Researcher: The target is the heme ABC exporter ATP-binding protein CcmA, from Myxococcota.

Target sequence: MSRAFDTVRARGLVKLYGRTRALAGVDLTLEAGRVTVVEGPNGSGKSTLLHLLALLAQPTDGELRFGELRAPKQARRIRRHVGVLTHASMLYPDLDGAENLQFYAELHGLPHPAARVKELRERFDIGPFGERPVRTYSRGQLQRVALARALVAEPDLLLLDEPSTGLDVAGVARLVEVVKEERARGAIVALITHDRELADQVADARLRLRRGRVQKDGEAA

Starting 67-residue minibinder: MDKDDLILKILEKNYGDQYSKEEIGILFWQASLVPIDEEAYEKFKEMADNGGSVIDLIKELIKEAKK

Backbone model:
């Protein structure tokens, strides 16, 4: 599929939850072929930022642009090109893992859903467990299928919230290679991780948040 | 009721006793990729009133969208 956008730009992005400013005016640019690691303490706005970039929530103020596409007016077109992993389950509980991948491939209108599912199962080492109900999965099995789902449509924008959760050493190594492969394919990649080794291996850029604002090098208190 | 409201209602009906509003919202986010016209909407609504599973209903919408 042709690429719909090669940049993501946020300008003055604000998100309020009641009286809490989860984001207090964020400016950023994310570019194709680069991995940005989003850093900061818990409660600094990292997951909120990721949810806004994924269009899982609307900003209270500010603008989001995906190349020439604007949210919210063109949200459906943008969503077709976004892969996202959050802490919450994004798998249909009535389906096993392979069926989830097949369903998502069909939702995206892929020409060969079964072939794509086979490729993803190999890429993420989803063996026979993928044919058991999702409710029976270990945390690591769930994470591998959820990662595969996030990649099903070869997204232009890949957003990963703590993607190494539940993975063993070999699984993290595979995740690193997958992130590098998506970068090489030209995806815009942003991920949240507290795993410093993962971050060091994949980051082209780091975005540091504190109290809902981007922190800049050399900024004085 | 537009398509997005109908899909969300069906997801809440099928999963609302089991899953949080956030989880329903994430499933909705994915299901909302499917475009429908007025004809497909009426067929979808009829199937939903007859108790179809959410997965089967969305698969039918995908099929209608390809025509």
């Amino acid at each position: 599929m042709s690429r719909a956008f090669d940049t993501v730009r946020a300008r003055g992005l604000v998100k309020l939850y009641g009286r809490t400013r989860a984001l207090a005016g964020v400016d950023l640019t994310l570019e194709a072929g680069r991995v940005t690691v989003v850093e900061g303490p818990n409660g600094s706005g990292k997951s909120t930022l990721l949810h806004l970039l994924a269009l899982l929530a609307q900003p209270t103020d500010g603008e989001l642009r995906f190349g020439e596409l604007r949210a919210p007016k063109q949200a459906r077109r943008i969503r077709r090109h976004v892969g996202v992993l959050t802490h919450a389950s994004m798998l249909y509980p009535d389906l096993d893992g392979a069926e989830n991948l097949q369903f998502y491939a069909e939702l995206h209108g892929l020409p060969h859903p079964a072939a794509r599912v086979k490729e993803l199962r190999e890429r993420f080492d989803i063996g026979p467990f993928g044919e058991r109900p999702v409710r029976t999965y270990s945390r690591g099995q769930l994470q591998r299928v959820a990662l595969a789902r996030a990649l099903v449509a070869e997204p232009d924008l890949l957003l990963l919230d703590e993607p190494s959760t539940g993975l063993d050493v070999a699984g993290v190594a595979r995740l690193v290679e997958v992130v590098k492969e998506e970068r090489a394919r030209g995806a815009i990649v942003a991920l949240i991780t507290h795993d410093r080794e993962l971050a060091d291996q994949v980051a082209d850029a780091r975005l540091r948040l504190r109290r809902g604002r981007v922190q800049k090098d050399g900024e004085a208190a | 009721m537009d398509k997005d409201d109908l899909i969300l209602k069906i997801l809440e009906k099928n999963y609302g006793d089991q899953y949080s509003k956030e989880e329903i919202g994430i499933l909705f986010w994915q299901a909302s990729l499917v475009p429908i016209d007025e004809e497909a909407y009426e067929k979808f609504k009829e199937m939903a009133d007859n108790g179809g599973s959410v997965i089967d209903l969305i698969k039918e919408l995908i099929k209608e969208a390809k025509k």

How does the binder sit?

Modeller: Every structure and outcome here is a computed prediction, not a measurement. The binder's second helix supplies most contacts. Its Trp29 lies against target Leu56, Arg79, Val82, Val84 and Met90, with Ser32 and Leu33 beside the target's Arg76, Arg79 and Arg80. Its fourth helix covers target Phe103 and Leu107, while its Tyr15 and Tyr19 reach target Pro93.

Researcher: With that as the baseline, what does arginine in place of Tyr15 do?

Modeller: It is predicted to weaken binding greatly. The tyrosine rests on target Pro93 and Asp94 and hydrogen-bonds to the aspartate. Arginine could in principle pair with that acid, but the variant has no reliable placement, so the ring may matter here.

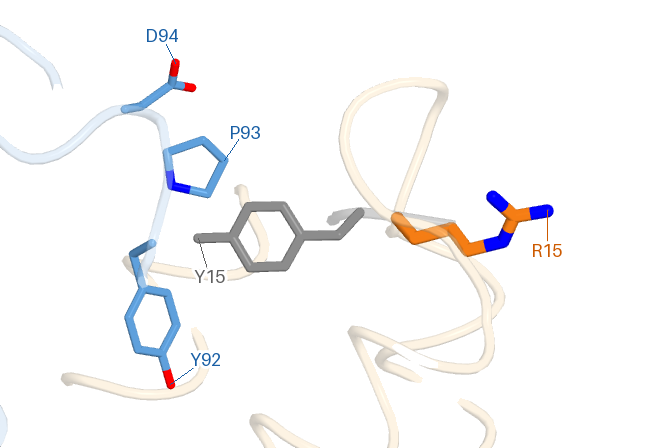
Arginine (orange) in place of binder Tyr15 (gray), with target Tyr92, Pro93 and Asp94 (blue). Dashes in these pictures mark polar contacts in a single prediction; the text goes by what most predictions agree on, which may be fewer bonds.

Researcher: And phenylalanine in place of Tyr15, with alanine in place of Leu33?

Modeller: That scores far below the baseline, and its position is uncertain. Phenylalanine keeps the ring but lacks the hydroxyl, while alanine removes most of a side chain lying against target Arg79, Arg80 and His108. Either loss could be responsible.

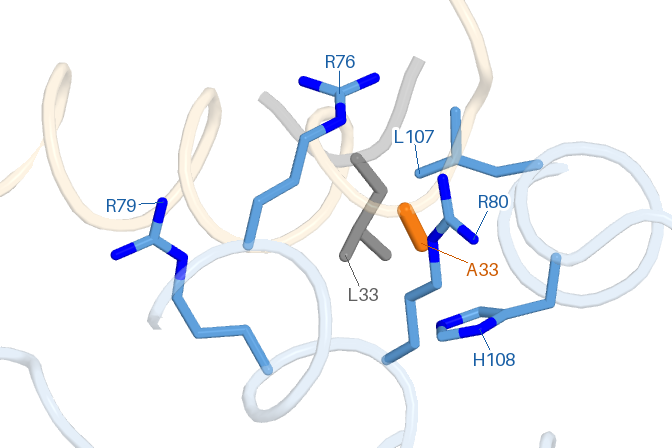
Alanine in place of binder Leu33, near target Arg79, Arg80 and His108.

Researcher: What about glutamate in place of Tyr15 and phenylalanine in place of Leu27?

Modeller: The variant is much less likely to bind, by the model. No dependable complex emerges. Glutamate might repel target Asp94, and phenylalanine might crowd target Tyr92, where the leucine packs and makes a backbone hydrogen bond.

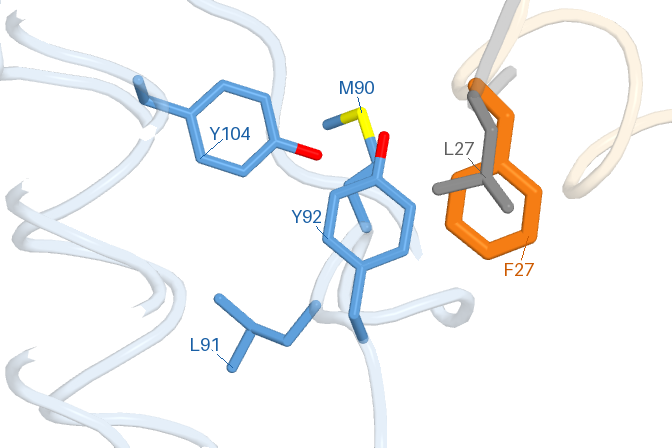
Phenylalanine in place of binder Leu27, near target Met90, Tyr92 and Tyr104.

Researcher: Suppose the only swap is alanine in place of Ser32.

Modeller: A weaker binder is expected. Ser32 hydrogen-bonds to target Arg79 and has a backbone hydrogen bond with target Arg76. Alanine removes just the hydroxyl, yet the placement becomes uncertain, suggesting that this small polar group helps seat the helix.

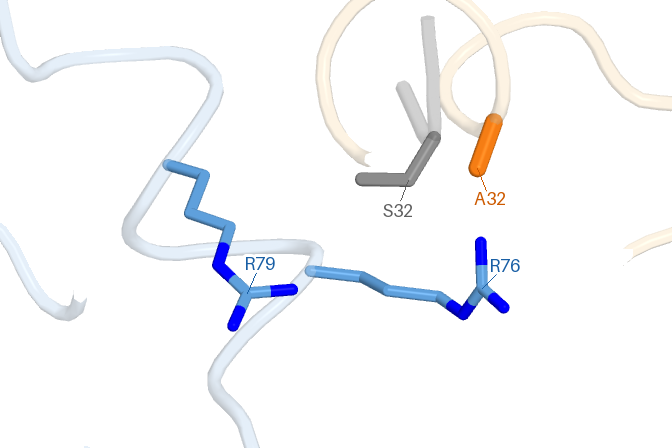
Alanine in place of binder Ser32, beside target Arg76 and Arg79.

Researcher: And that same alanine together with aspartate in place of Lys59?

Modeller: This also scores below the baseline, without a trustworthy pose. Lysine's long chain lies on target Phe103, which a short acid would probably cover poorly. But the alanine alone is already costly, so aspartate's share is unclear.

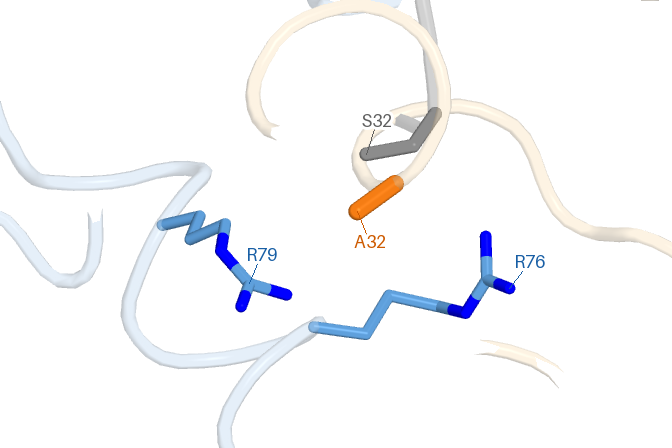
Alanine in place of binder Ser32 in the double variant, with target Arg76 and Arg79.

Researcher: How does the binder fare with histidine in place of Tyr15 and arginine in place of Tyr19?

Modeller: The pair is predicted to weaken binding. Both tyrosines touch target Pro93, and neither replacement keeps a steady contact. Binder Glu22 now meets target His51, and binder Gln30 hydrogen-bonds to target Tyr92, but Leu27 loses its backbone bond to that residue. The gains apparently fall short of the losses.

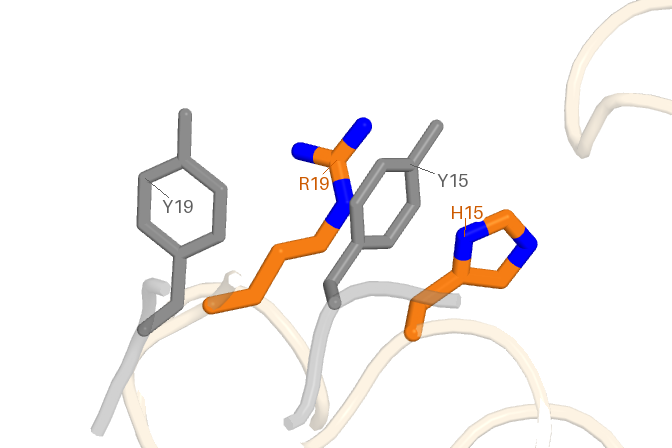
Histidine and arginine in place of binder Tyr15 and Tyr19, with the old binder laid onto the new pose and no target residue close enough to draw.

Researcher: What about isoleucine in place of Ser32?

Modeller: By the model, it is less likely to bind. The complex is too uncertain to read new contacts. Like alanine, isoleucine has no hydroxyl to offer target Arg79, and hydrophobic bulk seems to be no substitute.

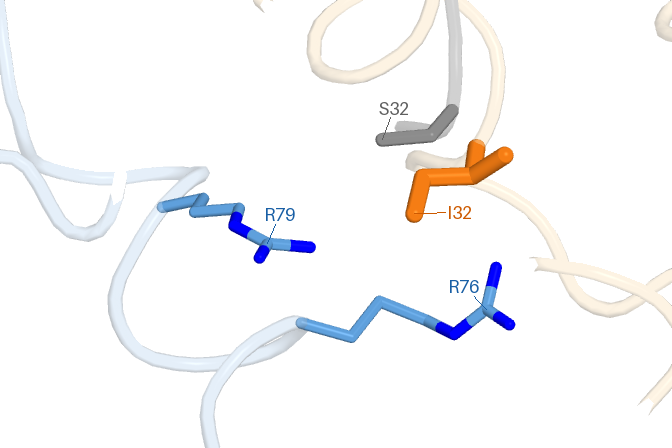
Isoleucine in place of binder Ser32, next to target Arg76 and Arg79.

Researcher: Take valine in place of Glu22 and leucine in place of Trp29.

Modeller: That variant is expected to be a far weaker binder and finds no convincing position. Glu22 only grazes target His51 and His87, whereas Trp29 fills a broad, largely hydrophobic site and hydrogen-bonds to the backbone of target Ala54. The smaller leucine lacks the ring NH, making it the likelier cause, though the swaps are not separated.

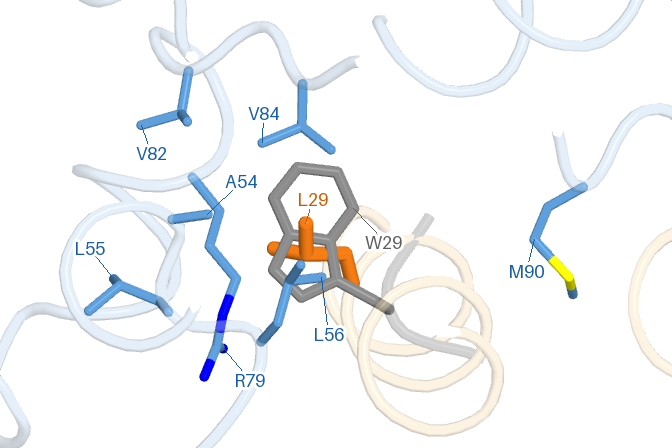
Leucine in place of binder Trp29, among target Ala54, Leu56, Arg79, Val82, Val84 and Met90.

Researcher: What happens with tryptophan in place of Gly25 and asparagine in place of Gln30?

Modeller: Together they are predicted to strengthen binding. Glycine makes no steady contact, while tryptophan lies on target Leu56 and Gln58. Glutamine only packs against target Tyr104; the shorter asparagine hydrogen-bonds to both Tyr92 and Tyr104 and touches Leu107. Either could help, and the gain comes despite binder Tyr15 losing its Pro93 packing and Asp94 bond, and Leu27 its backbone bond. This becomes the baseline.

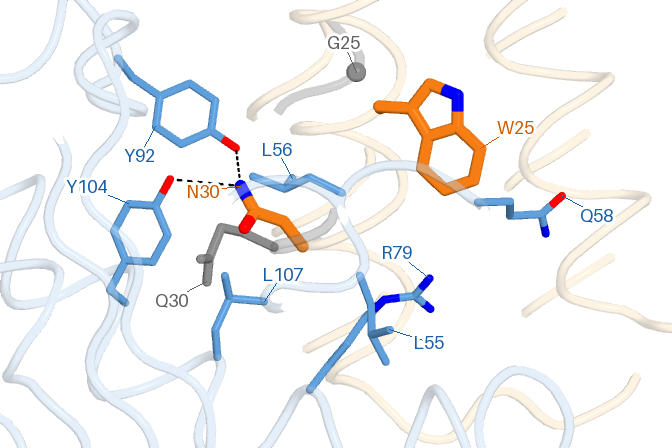
Tryptophan and asparagine in place of binder Gly25 and Gln30, with target Leu56, Gln58, Tyr92, Tyr104 and Leu107.

Researcher: From there, what about methionine in place of Ile26 and isoleucine in place of Pro35?

Modeller: The variant scores above the baseline, so both swaps are kept. The contacts do not explain why: position 26 still rests on target Met90, position 35 still only brushes target Arg76, and binder Val34 loses a backbone bond to that arginine. Flexible methionine may simply fit better.

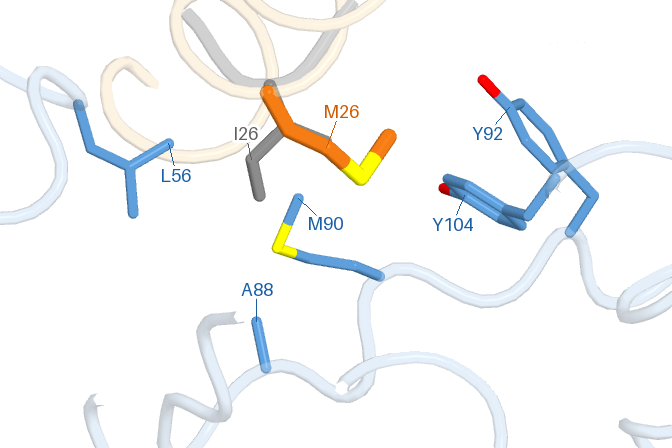
Methionine in place of binder Ile26, near target Leu56, Ala88 and Met90.

Researcher: And arginine in place of Phe28, with glutamine in place of Ile55?

Modeller: Predicted binding is about unchanged, and the baseline stays. Phe28 packs against target Arg79; arginine brings a like charge near it but hydrogen-bonds to the backbone of target Leu56. Glutamine keeps isoleucine's contact with target Tyr92 while losing Leu95 and Phe103. Binder Trp25 also trades target Gln58 for Tyr17 and His51. These changes may cancel.

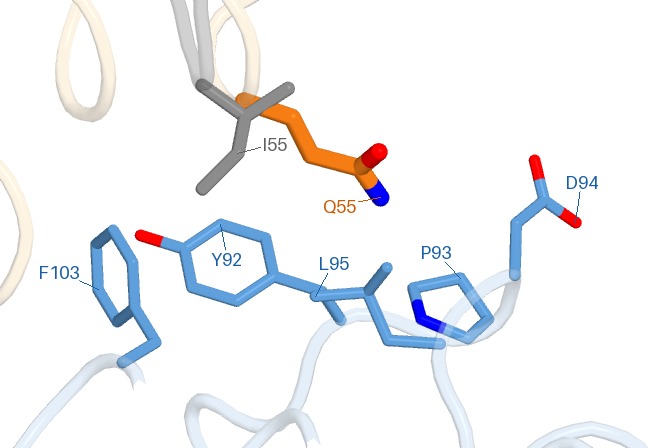
Glutamine in place of binder Ile55, near target Tyr92, Leu95 and Phe103.

Researcher: What do arginine in place of Trp29 and tyrosine in place of Leu33 do?

Modeller: They make binding less likely, by the model. Arginine hydrogen-bonds to the backbone of target Val82 but gives up tryptophan's Ala54 bond and its packing on Leu56 and Val82. Tyrosine keeps leucine's partners and adds a bond to the backbone of target Arg79. That points, without proof, to position 29, where a charged chain suits the hydrophobic site poorly.

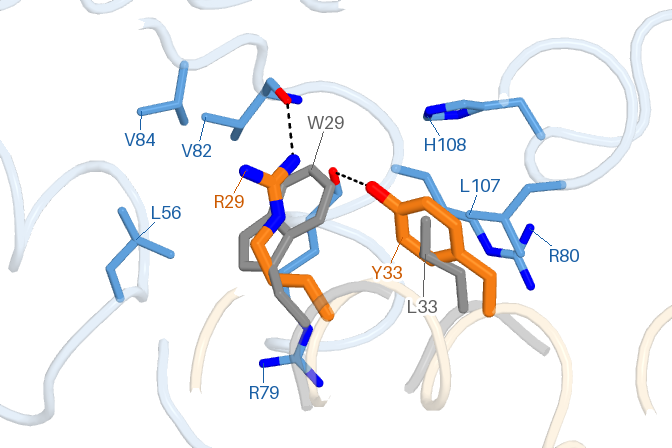
Arginine and tyrosine in place of binder Trp29 and Leu33, with target Leu56, Arg79, Arg80, Val82 and His108.

Researcher: How about arginine in place of Lys59?

Modeller: It scores level with the baseline and is not kept. Both residues lie on target Phe103, presumably because either long, positively charged chain can stretch across the ring.

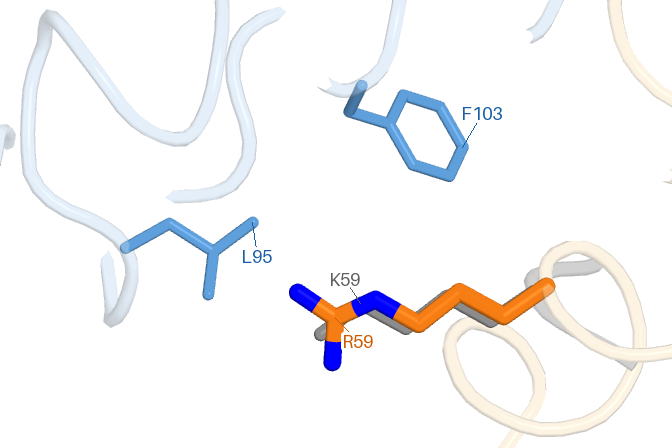
Arginine in place of binder Lys59, near target Leu95 and Phe103.

Researcher: And leucine in place of Phe28?

Modeller: A stronger binder is expected, and this becomes the baseline. Phenylalanine presses against target Arg79, whereas leucine hardly reaches it, so added contact is not the explanation. Perhaps the smaller side chain leaves that arginine more room beside binder Trp29 and Ser32.

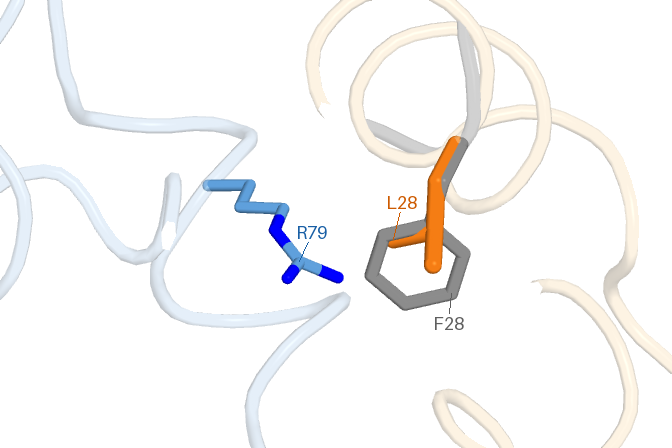
Leucine in place of binder Phe28, beside target Arg79.

Researcher: What does isoleucine in place of Trp25 do?

Modeller: The swap is predicted to weaken binding. In this baseline, tryptophan spans target Leu56, Ala57 and Gln58, but isoleucine reaches only Leu56. Hydrogen bonds from binder Asp5 to target Gln58 and binder Glu22 to target His51 also disappear. This loop seems to need a broad ring.

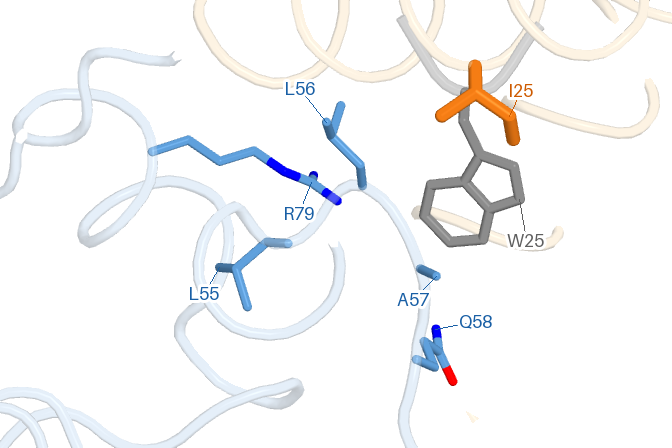
Isoleucine in place of binder Trp25, against target Leu56, Ala57 and Gln58.

Researcher: Consider glutamine in place of Lys3 and proline in place of Ile58.

Modeller: The variant is about as likely to bind as the baseline, by the model, and is not adopted. Lys3 has no steady partner here, and glutamine merely skims target Arg76. Proline keeps isoleucine's contact with target Phe103, which may explain the tolerance, although proline generally strains a helix.

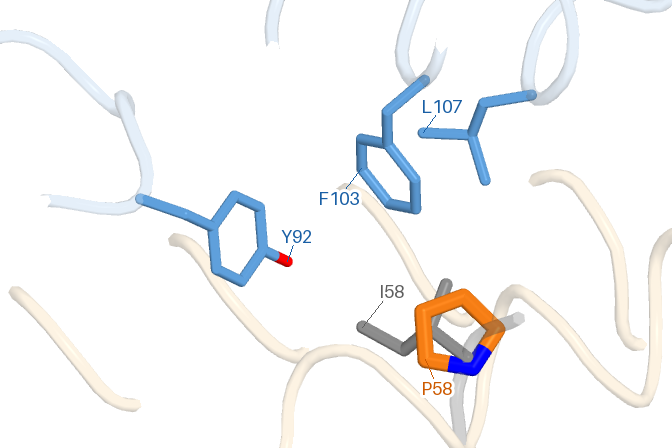
Proline in place of binder Ile58, near target Tyr92, Phe103 and Leu107.

Researcher: What about aspartate in place of Ser32 and valine in place of Ile58?

Modeller: It scores far below the baseline, with no credible placement. An acid might seem suited to the target's arginines, but it may not reproduce the geometry of serine's bond to Arg79. Valine also shortens a side chain touching target Phe103. The other replacements of Ser32 cast suspicion on aspartate, though its effect is not isolated.

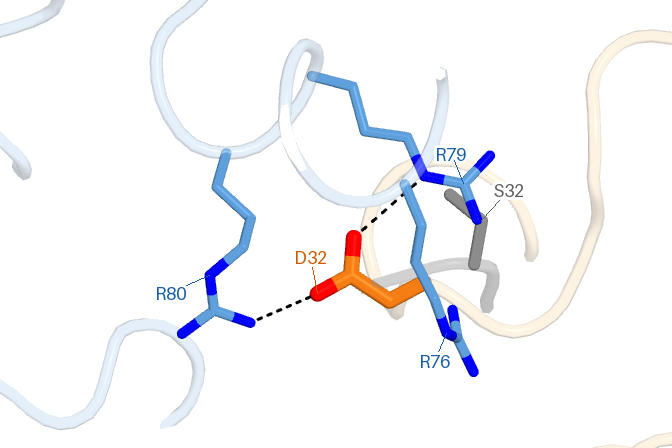
Aspartate in place of binder Ser32, near target Arg76, Arg79 and Arg80.

Researcher: And leucine in place of Asn30?

Modeller: That is expected to be a weaker binder. Leucine is similar in size and still packs on target Tyr104 and Leu107, but cannot make asparagine's hydrogen bonds to Tyr92 and Tyr104. Binder Leu33 also loses target His108, and binder Val34 loses Leu107. The amide appears to matter beyond filling space.

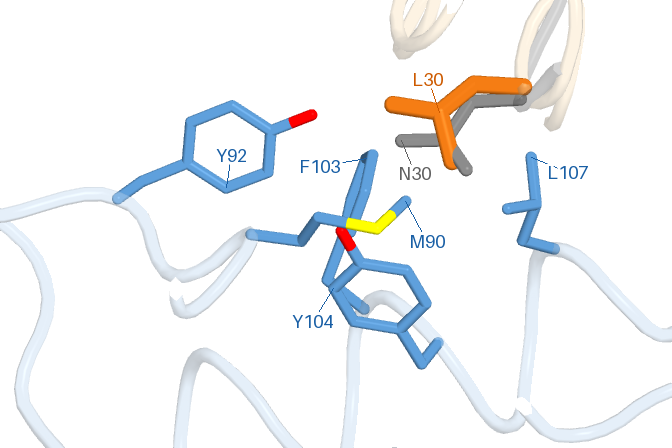
Leucine in place of binder Asn30, among target Tyr92, Tyr104 and Leu107.

Researcher: Which design is best overall?

Modeller: The one carrying Trp25, Met26, Leu28, Asn30 and Ile35. It scores far above the start, with a confidently predicted interface.

Final sequence: MDKDDLILKILEKNYGDQYSKEEIWMLLWNASLVIIDEEAYEKFKEMADNGGSVIDLIKELIKEAKK

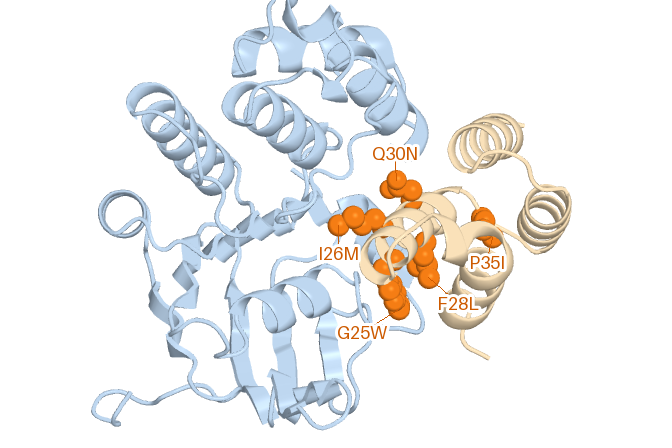
The final complex, with the target pale blue, the binder pale orange and side chains that differ from the start as orange spheres.

Researcher: So what does this target want from a binder?

Modeller: The predictions favor a second helix that combines broad packing with well-placed hydrogen bonds. Binder Trp25 covers the target loop from Leu56 to Gln58, and Trp29 fills the neighbouring site while bonding to Ala54. Asn30 links target Tyr92 and Tyr104, and Ser32 offers a small hydroxyl to target Arg79.

Around these, they favor hydrophobic side chains: binder Met26 on target Met90, Leu33 against Leu107 and His108, and leucine over phenylalanine at 28. The fourth helix covers target Phe103 through positions 55, 58, 59 and 62, and seems more tolerant.

They argue against smaller or charged replacements for the tryptophans, a nonpolar residue at 30, and replacing Ser32. Variants altering Tyr15 fare poorly in the starting design, but it makes no steady contact in the final one, so its importance may depend on the pose.